# Substitutions in a minibinder against a Luteibacter DUF4274 protein

The starting design is a 66-residue minibinder directed at a DUF4274 domain-containing protein from Luteibacter. All structures and binding effects described here are computed, not measured.

Target sequence: MHPDLTPDMPRSELHERLHDHNWDDGVALPQAVLDHANCDLPLALDAFWLADAYEALLGGIETTPFNAERLAFGRELAQRILAGHYPRTMTGFHPPLSRVQRYTFAKLGLPSIFLDDIPRAE

Starting binder: MSLAEAIEEAMRRVERYRREGRRGGKRGLSREAERLVQLVLREAKENPEAYEDDPEFLEILRELLR

This is the structural model for those sequences.
């Protein structure tokens, strides 16, 4: 377990840690969030966009020593999401995209699970 | 203005925003996402048949030209 996380940490605190993370420090903390028992699909989608993980799926970016770790993280995260690893919960998700950006990603073939809103459950 | 002319004008505006770095967008996605917008616009210019009857494309084109 990453030293900053606890086994019983609630989803809301995982969310705070993920959004406060400085990605220049690498992917260890985000990975621990995504491995945590309380991580759900909305949080995994949050991480997908925070990590620019679409780059690992769409290609067109050269792998360098400076981005290789993040690209590998994004590829594994995308595979987990597509395989249905993470549960849907009462939490919603709204992708951080303008209308133009959403259209663009759809045309480039990004799967709809990354693009669609997840409404909050009642 | 023809569809081809509208697409070319949108491409010029997107390129200007990308170069200037201040008109667009939200942080995090703006520069790479703008490059990707440019790629889709170029595809539409080269293959207008796939895009001319897509009302969502026409709406985002109108948005870019606003």
């Amino acid at each position: 377990m990453h030293p900053d996380l606890t086994p019983d940490m609630p989803r809301s605190e995982l969310h705070e840690r993920l959004h406060d993370h400085n990605w220049d420090d690498g992917v260890a903390l985000p990975q621990a969030v995504l491995d945590h028992a309380n991580c759900d699909l909305p949080l995994a989608l949050d991480a997908f966009w925070l990590a620019d993980a679409y780059e690992a799926l769409l290609g067109g970016i050269e792998t360098t020593p400076f981005n290789a770790e993040r690209l590998a993280f994004g590829r594994e995260l995308a595979q987990r999401i597509l395989a249905g690893h993470y549960p849907r919960t009462m939490t919603g998700f709204h992708p951080p995209l303008s209308r133009v950006q959403r259209y663009t990603f759809a045309k480039l073939g990004l799967p709809s699970i990354f693009l669609d809103d997840i409404p909050r459950a009642e | 203005m023809s569809l081809a002319e509208a697409i070319e004008e949108a491409m010029r505006r997107v390129e200007r925003y990308r170069r200037e770095g201040r008109r667009g967008g939200k942080r995090g996605l703006s520069r790479e996402a703008e490059r990707l917008v440019q790629l889709v616009l170029r595809e539409a210019k080269e293959n207008p048949e796939a895009y001319e009857d897509d009302p969502e494309f026409l709406e985002i084109l109108r948005e870019l030209l606003r």

The binder's second helix lays L36, V37 and V40 against a target surface that includes Y54, V100, T104 and L108. Its third helix covers target R99, V100 and Y103, with binder E59 and E63 forming salt bridges to R99. In the loop between these helices, binder Y51 and D54 reach target K107.

Each trial makes substitutions in the incumbent, the best binder so far, and is judged against it.

## Trial 1: F to Y at position 57, E to W at position 63

Binder F57 packs against target Y103, while E63 pairs with target R99 and touches V100. Swapped into the incumbent, these changes severely impair predicted binding. No reliable complex emerges. Losing a salt bridge or adding a hydroxyl to a packed ring could be responsible.

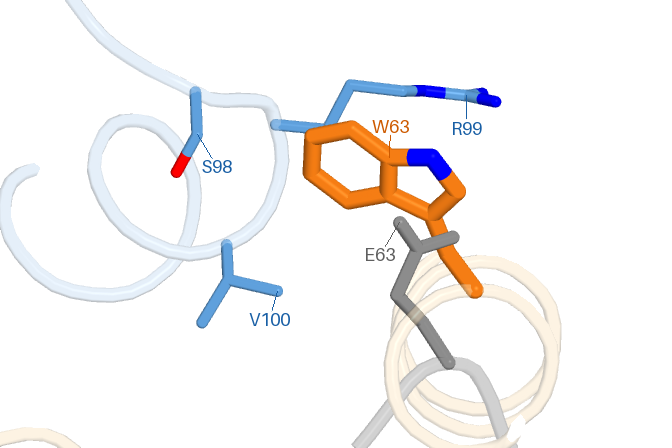
E to W at position 63 near target S98, R99 and V100, with the old side chain gray, the new one orange and target residues blue. Each close-up shows one of several predicted models, with close polar atoms joined by dashes; a bond that most other predictions lack is treated as absent in the text.

## Trial 2: E to N at position 32, Y to F at position 51

Binder E32 rests on target Y54, close to the like charge of E55, and binder Y51 lies against target K107. The substitutions are roughly neutral for predicted affinity. N32 hydrogen-bonds to target E55 and F51 still meets K107, so easing the repulsion brings no evident benefit here. Neither is kept.

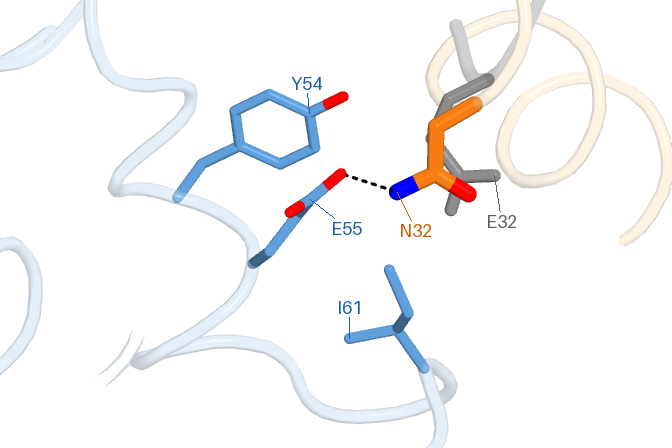
E to N at position 32, with target Y54, E55 and I61.

## Trial 3: L to M at position 36, V to E at position 40, I to L at position 60

Binder L36 contacts target Y54, F105 and L108; V40 contacts T104, K107 and L108; and I60 contacts R99, V100 and Y103. Incorporating all three changes is expected to reduce affinity sharply. The binder finds no convincing placement. Burying a charge at position 40 is a plausible cause, though it is not isolated.

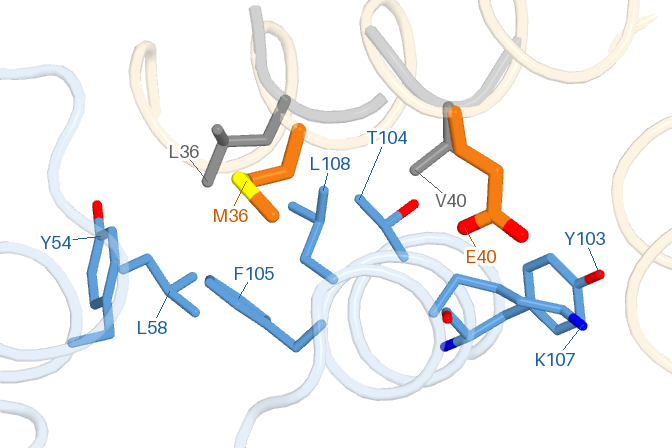
L to M at position 36 and V to E at position 40, overlaid on the earlier pose near target Y54, T104 and L108.

## Trial 4: V to I at position 37, E to D at position 56

Binder V37 sits on target V100 and T104, and E56 leans on target Y103. The changes make the binder bind about as well as before in the model. Both new residues keep the same partners, suggesting room for these small adjustments. The incumbent stays.

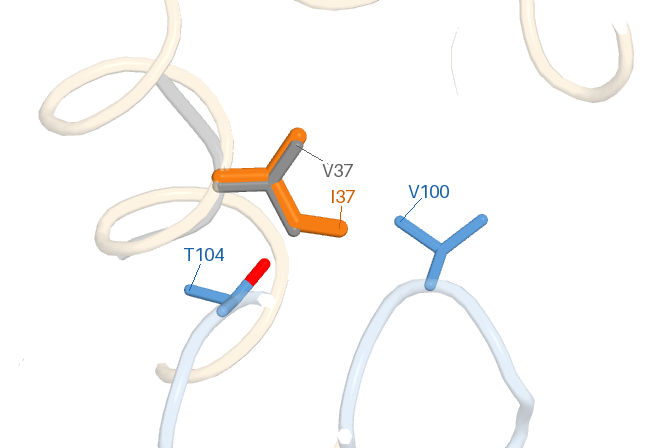
V to I at position 37, with target V100 and T104.

## Trial 5: E to T at position 32, I to A at position 60

Binder E32 lies by target Y54 and E55, while I60 spans target R99, V100 and Y103. With this pair, predicted binding goes up, and the variant becomes the incumbent.

T32 packs against target Y54 and E55 and hydrogen-bonds to E55. A60 retains target R99 and V100 but releases Y103, which binder V40 and Y51 now reach. Binder V37 replaces A33 against target Q101, and L36 and V40 lose target F105 and K107, respectively. The smaller alanine may let the helices settle differently, but neither substitution can take sole credit.

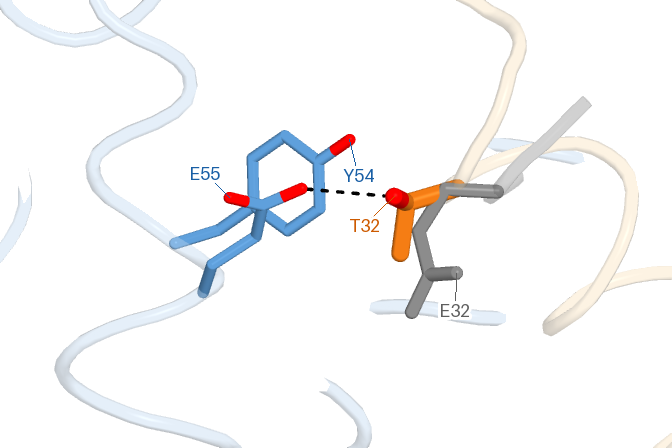
E to T at position 32, with target Y54 and E55.

## Trial 6: K to E at position 26, F to A at position 57, E to G at position 63

Binder K26 has no stable target partner, F57 touches target Y103, and E63 holds target R99 through packing, a salt bridge and a backbone hydrogen bond. Placed in the incumbent, the changes badly weaken modelled binding. No dependable pose remains. Two contacting side chains are stripped away, and glycine may also loosen the helix.

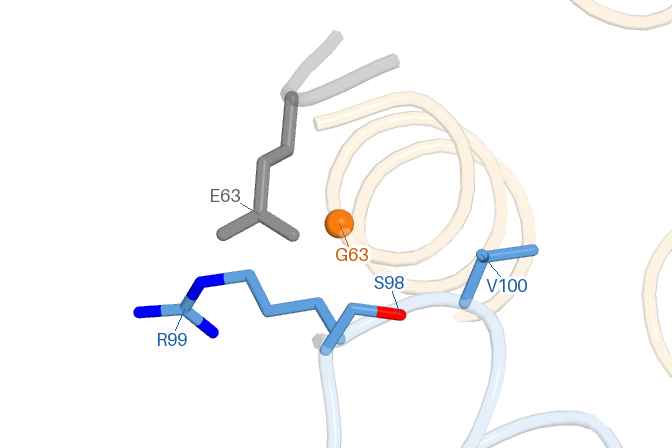
E to G at position 63, overlaid on the earlier pose near target S98, R99 and V100.

## Trial 7: T to E at position 32, V to I at position 37, A to F at position 60

Binder T32 hydrogen-bonds to target E55, V37 contacts target V100, Q101 and T104, and A60 contacts R99 and V100. The substitutions greatly reduce predicted affinity.

E32 only grazes the target, and I37 loses target Q101. F60 reaches target Y103, while binder V40, Y51 and D54 stop packing against it. Since I37 was tolerated earlier, the bulky ring and restored negative charge are the likelier causes.

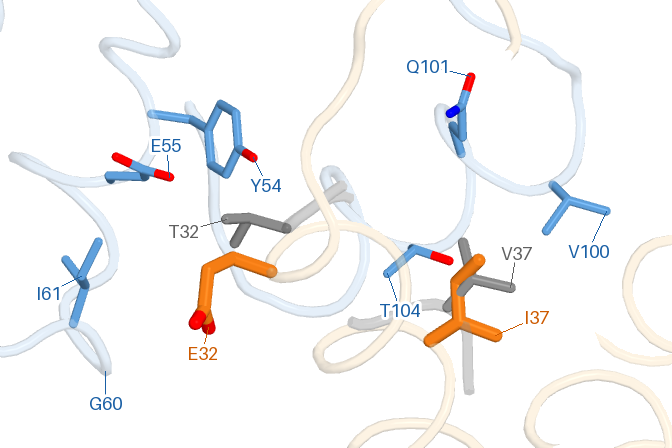
T to E at position 32 and V to I at position 37, with target Y54, E55, V100, Q101 and T104.

## Trial 8: V to H at position 37, E to Y at position 63

Binder V37 nestles against target V100, Q101 and T104, and E63 pairs with target R99. Incorporating these changes is predicted to cut affinity steeply. The complex cannot be modelled with confidence. A polar ring may fit poorly in valine's place, and tyrosine cannot supply the salt bridge.

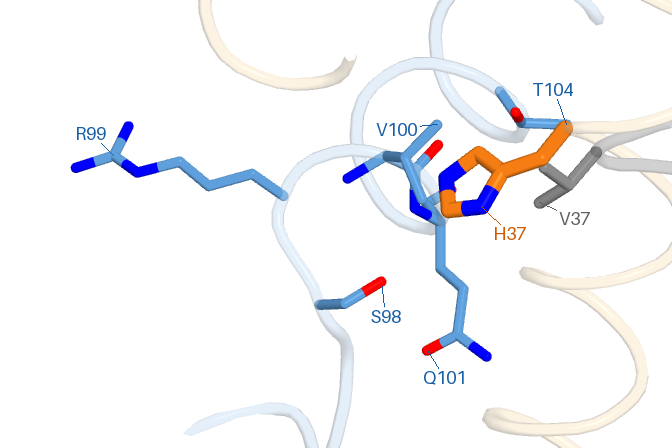
V to H at position 37, overlaid on the earlier pose near target V100, Q101 and T104.

## Trial 9: K to R at position 26, E to W at position 63

Binder K26 makes no lasting contact, whereas E63 engages both the side chain and backbone of target R99. The changes make the binder bind worse in the prediction. R26 remains unengaged, and W63 packs on target R99 without the salt bridge or hydrogen bond. Those lost polar interactions probably explain the decline.

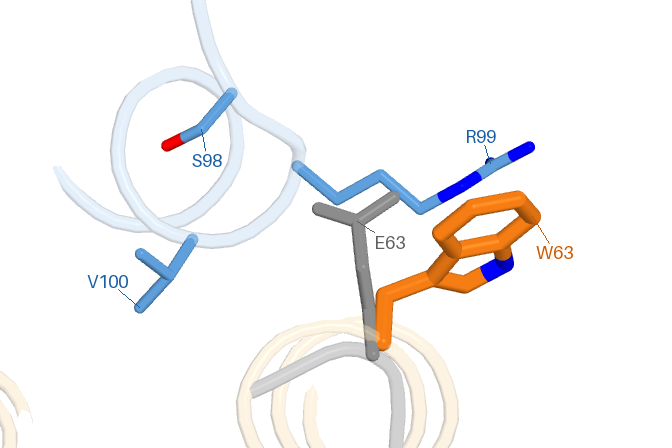
E to W at position 63, with target S98, R99 and V100.

## Trial 10: G to A at position 28, V to L at position 40

Binder G28 just brushes target D52, and V40 rests on target Y103 and T104. Predicted binding is about flat against the incumbent. A28 has no steady partner, while L40 adds target K107. A slightly larger hydrophobic residue apparently fits at position 40, but the variant is not kept.

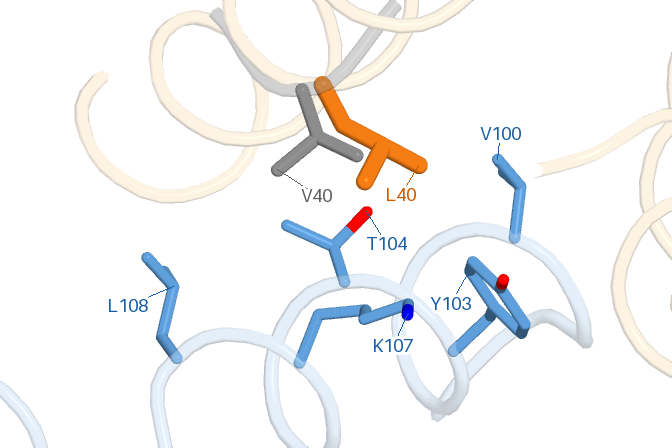
V to L at position 40, with target Y103, T104, K107 and L108.

## Trial 11: Y to F at position 51, E to L at position 56

Binder Y51 touches target Y103 and K107, and E56 also touches Y103. Swapped in, these changes scarcely alter computed binding. Both replacements preserve those contacts, suggesting that neither the hydroxyl nor the charge is essential. The incumbent stands.

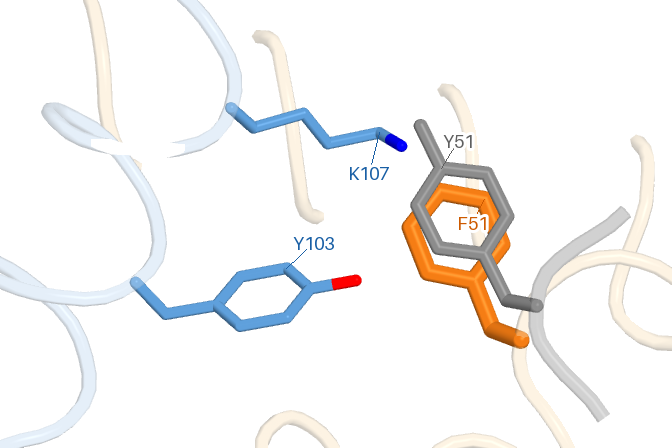
Y to F at position 51, with target Y103 and K107.

## Trial 12: V to Y at position 37, E to L at position 56

Binder V37 faces target V100, Q101 and T104, while E56 borders target Y103. The substitutions drastically lower predicted affinity. No credible bound arrangement appears. Because L56 was tolerated in the previous trial, tyrosine at position 37 is the likely culprit, probably too large for the space.

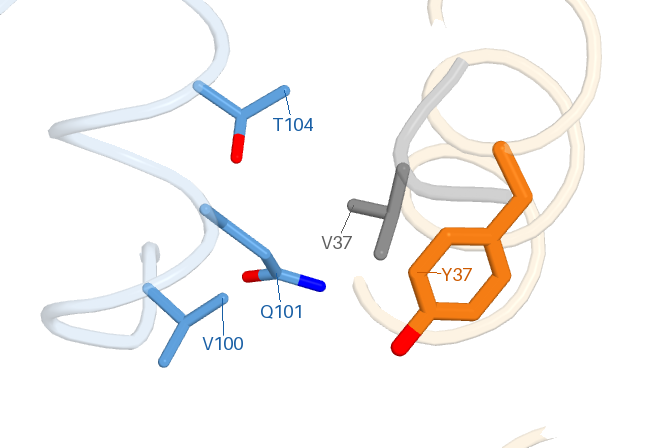
V to Y at position 37, with target V100, Q101 and T104.

## Trial 13: R to D at position 27, E to S at position 56, A to E at position 60

Binder R27 touches target W23 and forms a salt bridge with D52, though it lies near the like-charged R70. Binder E56 meets target Y103, and A60 meets R99 and V100. Incorporating the set is expected to reduce affinity heavily. The pose becomes uncertain. D27 could repel target D52, and E60 could crowd a charge against target V100.

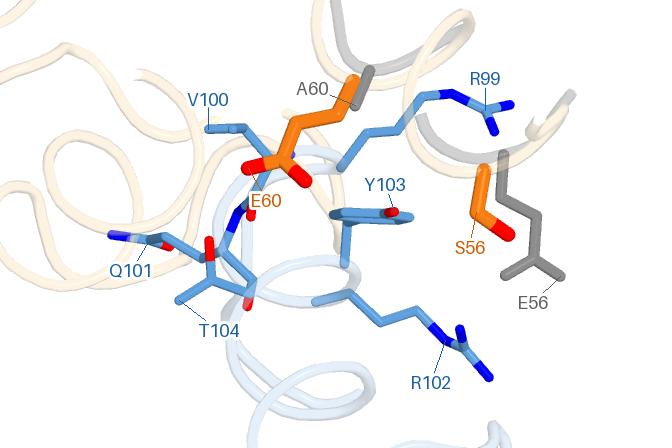
A to E at position 60 and E to S at position 56, overlaid on the earlier pose near target R99, V100 and Y103.

## Trial 14: R to Q at position 27, E to K at position 56, E to V at position 59

Binder R27 pairs with target D52, E56 contacts target Y103, and E59 forms a salt bridge with target R99. The changes make the binder bind far worse in the model.

Q27 and V59 have no steady partners, though K56 still touches target Y103. The binder shifts, with T32 leaving target Y54 and E55 for F105. A new salt bridge from binder R35 to target E55 evidently does not compensate for the two that are lost.

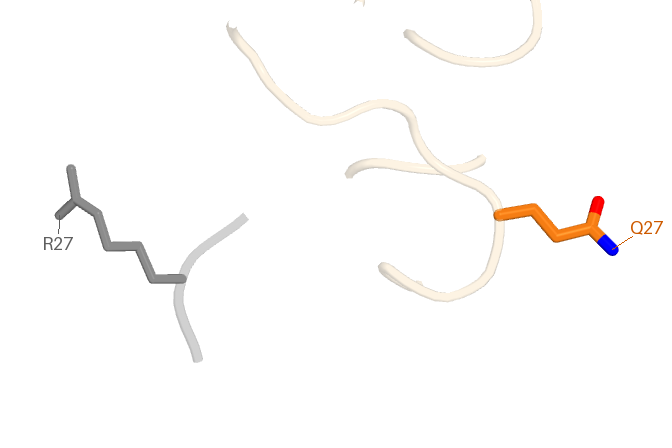
R to Q at position 27, with the old binder overlaid on the new pose and no target residue near enough to draw.

## Trial 15: R to Q at position 27, G to Y at position 28

Binder R27 contacts target W23 and D52, and G28 skims D52. Here predicted binding holds about level, and the incumbent stays. Neither new residue engages the target steadily, and binder T32 loses target Y54. The R27 salt bridge thus seems dispensable, which points to position 59 or 56 for the previous trial's loss.

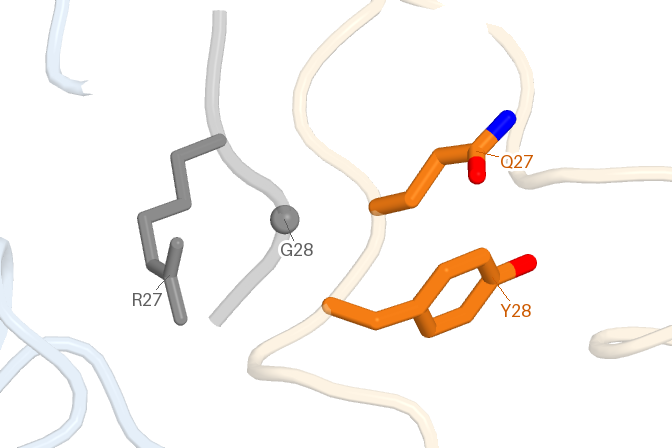
R to Q at position 27 and G to Y at position 28, with the old binder overlaid on the new pose and no target residue in range.

## Trial 16: T to L at position 32, Y to F at position 51

Binder T32 touches target Y54 and hydrogen-bonds to E55, while Y51 contacts target Y103 and K107. Introduced together, the changes leave modelled binding essentially unaltered and are not kept. L32 packs against target E55 and G60, F51 keeps its partners, and binder V40 regains target K107. The hydrogen bond at position 32 appears replaceable.

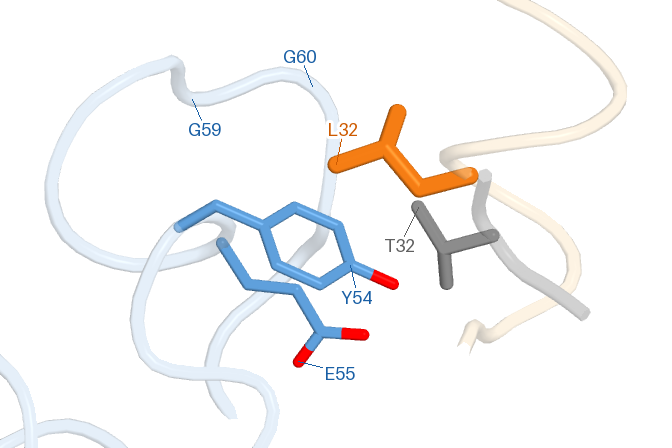
T to L at position 32, with target Y54, E55, G59 and G60.

## Trial 17: F to Q at position 57, L to V at position 64

Binder F57 lies against target Y103, and L64 against target V100. The substitutions strongly reduce predicted affinity. No trustworthy pose results. Both remove hydrophobic surface from the third helix, which may undermine the interface or the binder's own fold.

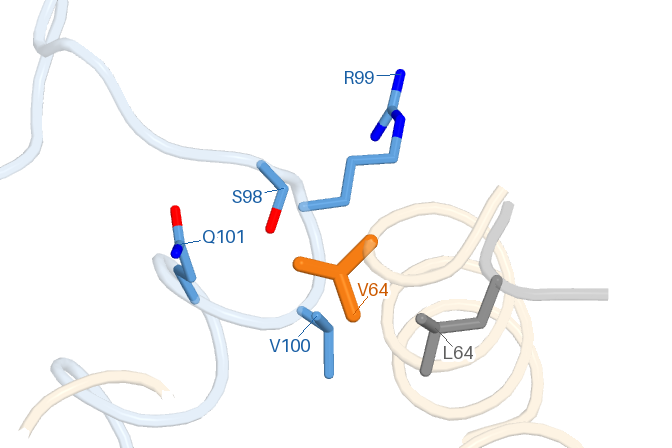
L to V at position 64, overlaid on the earlier pose near target R99, V100 and Q101.

## Trial 18: G to E at position 28, A to E at position 33, D to N at position 53

Binder G28 lightly touches target D52, A33 makes a backbone hydrogen bond to target Y54, and D53 has no regular partner. Incorporating all three is predicted to boost affinity, and the variant becomes the incumbent.

E33 packs against target Y54 and F105 and hydrogen-bonds to Q101, despite the nearby negative charge of D52. E28 only grazes target Q101, and N53 stays unengaged. Binder Y17 gains target S98 and V100, and V40 regains K107, while L29 loses target W49 and T32 loses E55. The reach of E33 is an appealing explanation, but it is not tested alone.

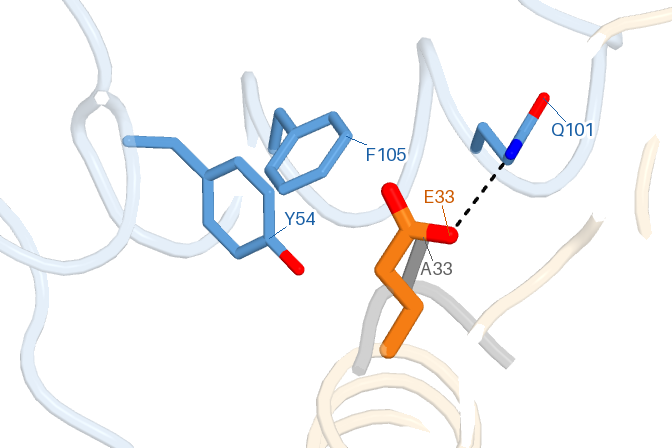
A to E at position 33, with target Y54, Q101 and F105.

## The resulting design

The best design overall carries T32 and A60 from trial 5, and E28, E33 and N53 from trial 18. It is predicted to bind far better than the start, with a confidently modelled interface.

Final binder: MSLAEAIEEAMRRVERYRREGRRGGKRELSRTEERLVQLVLREAKENPEAYENDPEFLEALRELLR

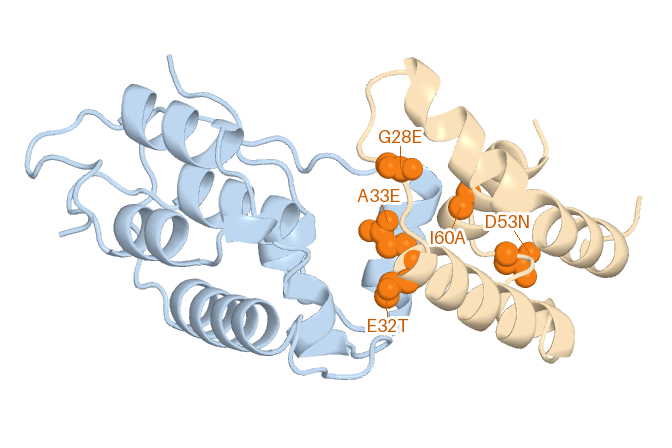
The final complex, with the target pale blue, the binder pale orange and side chains that differ from the start as orange spheres.

## What this target wants

The predictions favor hydrophobic coverage of target V100, Y103, T104 and L108. Binder L36, V37, V40, F57 and L64 supply it. Position 37 accepts valine or isoleucine, and position 40 valine or leucine. Alanine is favored at position 60, although it arrived with another substitution.

Around this patch, the models favor glutamates at binder positions 59 and 63, beside target R99. Near target Y54, they favor an uncharged residue at position 32 and glutamate at 33, which also reaches Q101 and F105. Binder position 51 takes either tyrosine or phenylalanine, and positions 27, 28 and 56 tolerate some variety.

The changes to avoid are rings at position 37, a charge at 40, bulk or charge at 60, replacement of F57, shortening of L64, and loss of either acid facing target R99. Each appears only in variants with weaker predicted binding, but always alongside other substitutions, so individual blame remains an inference.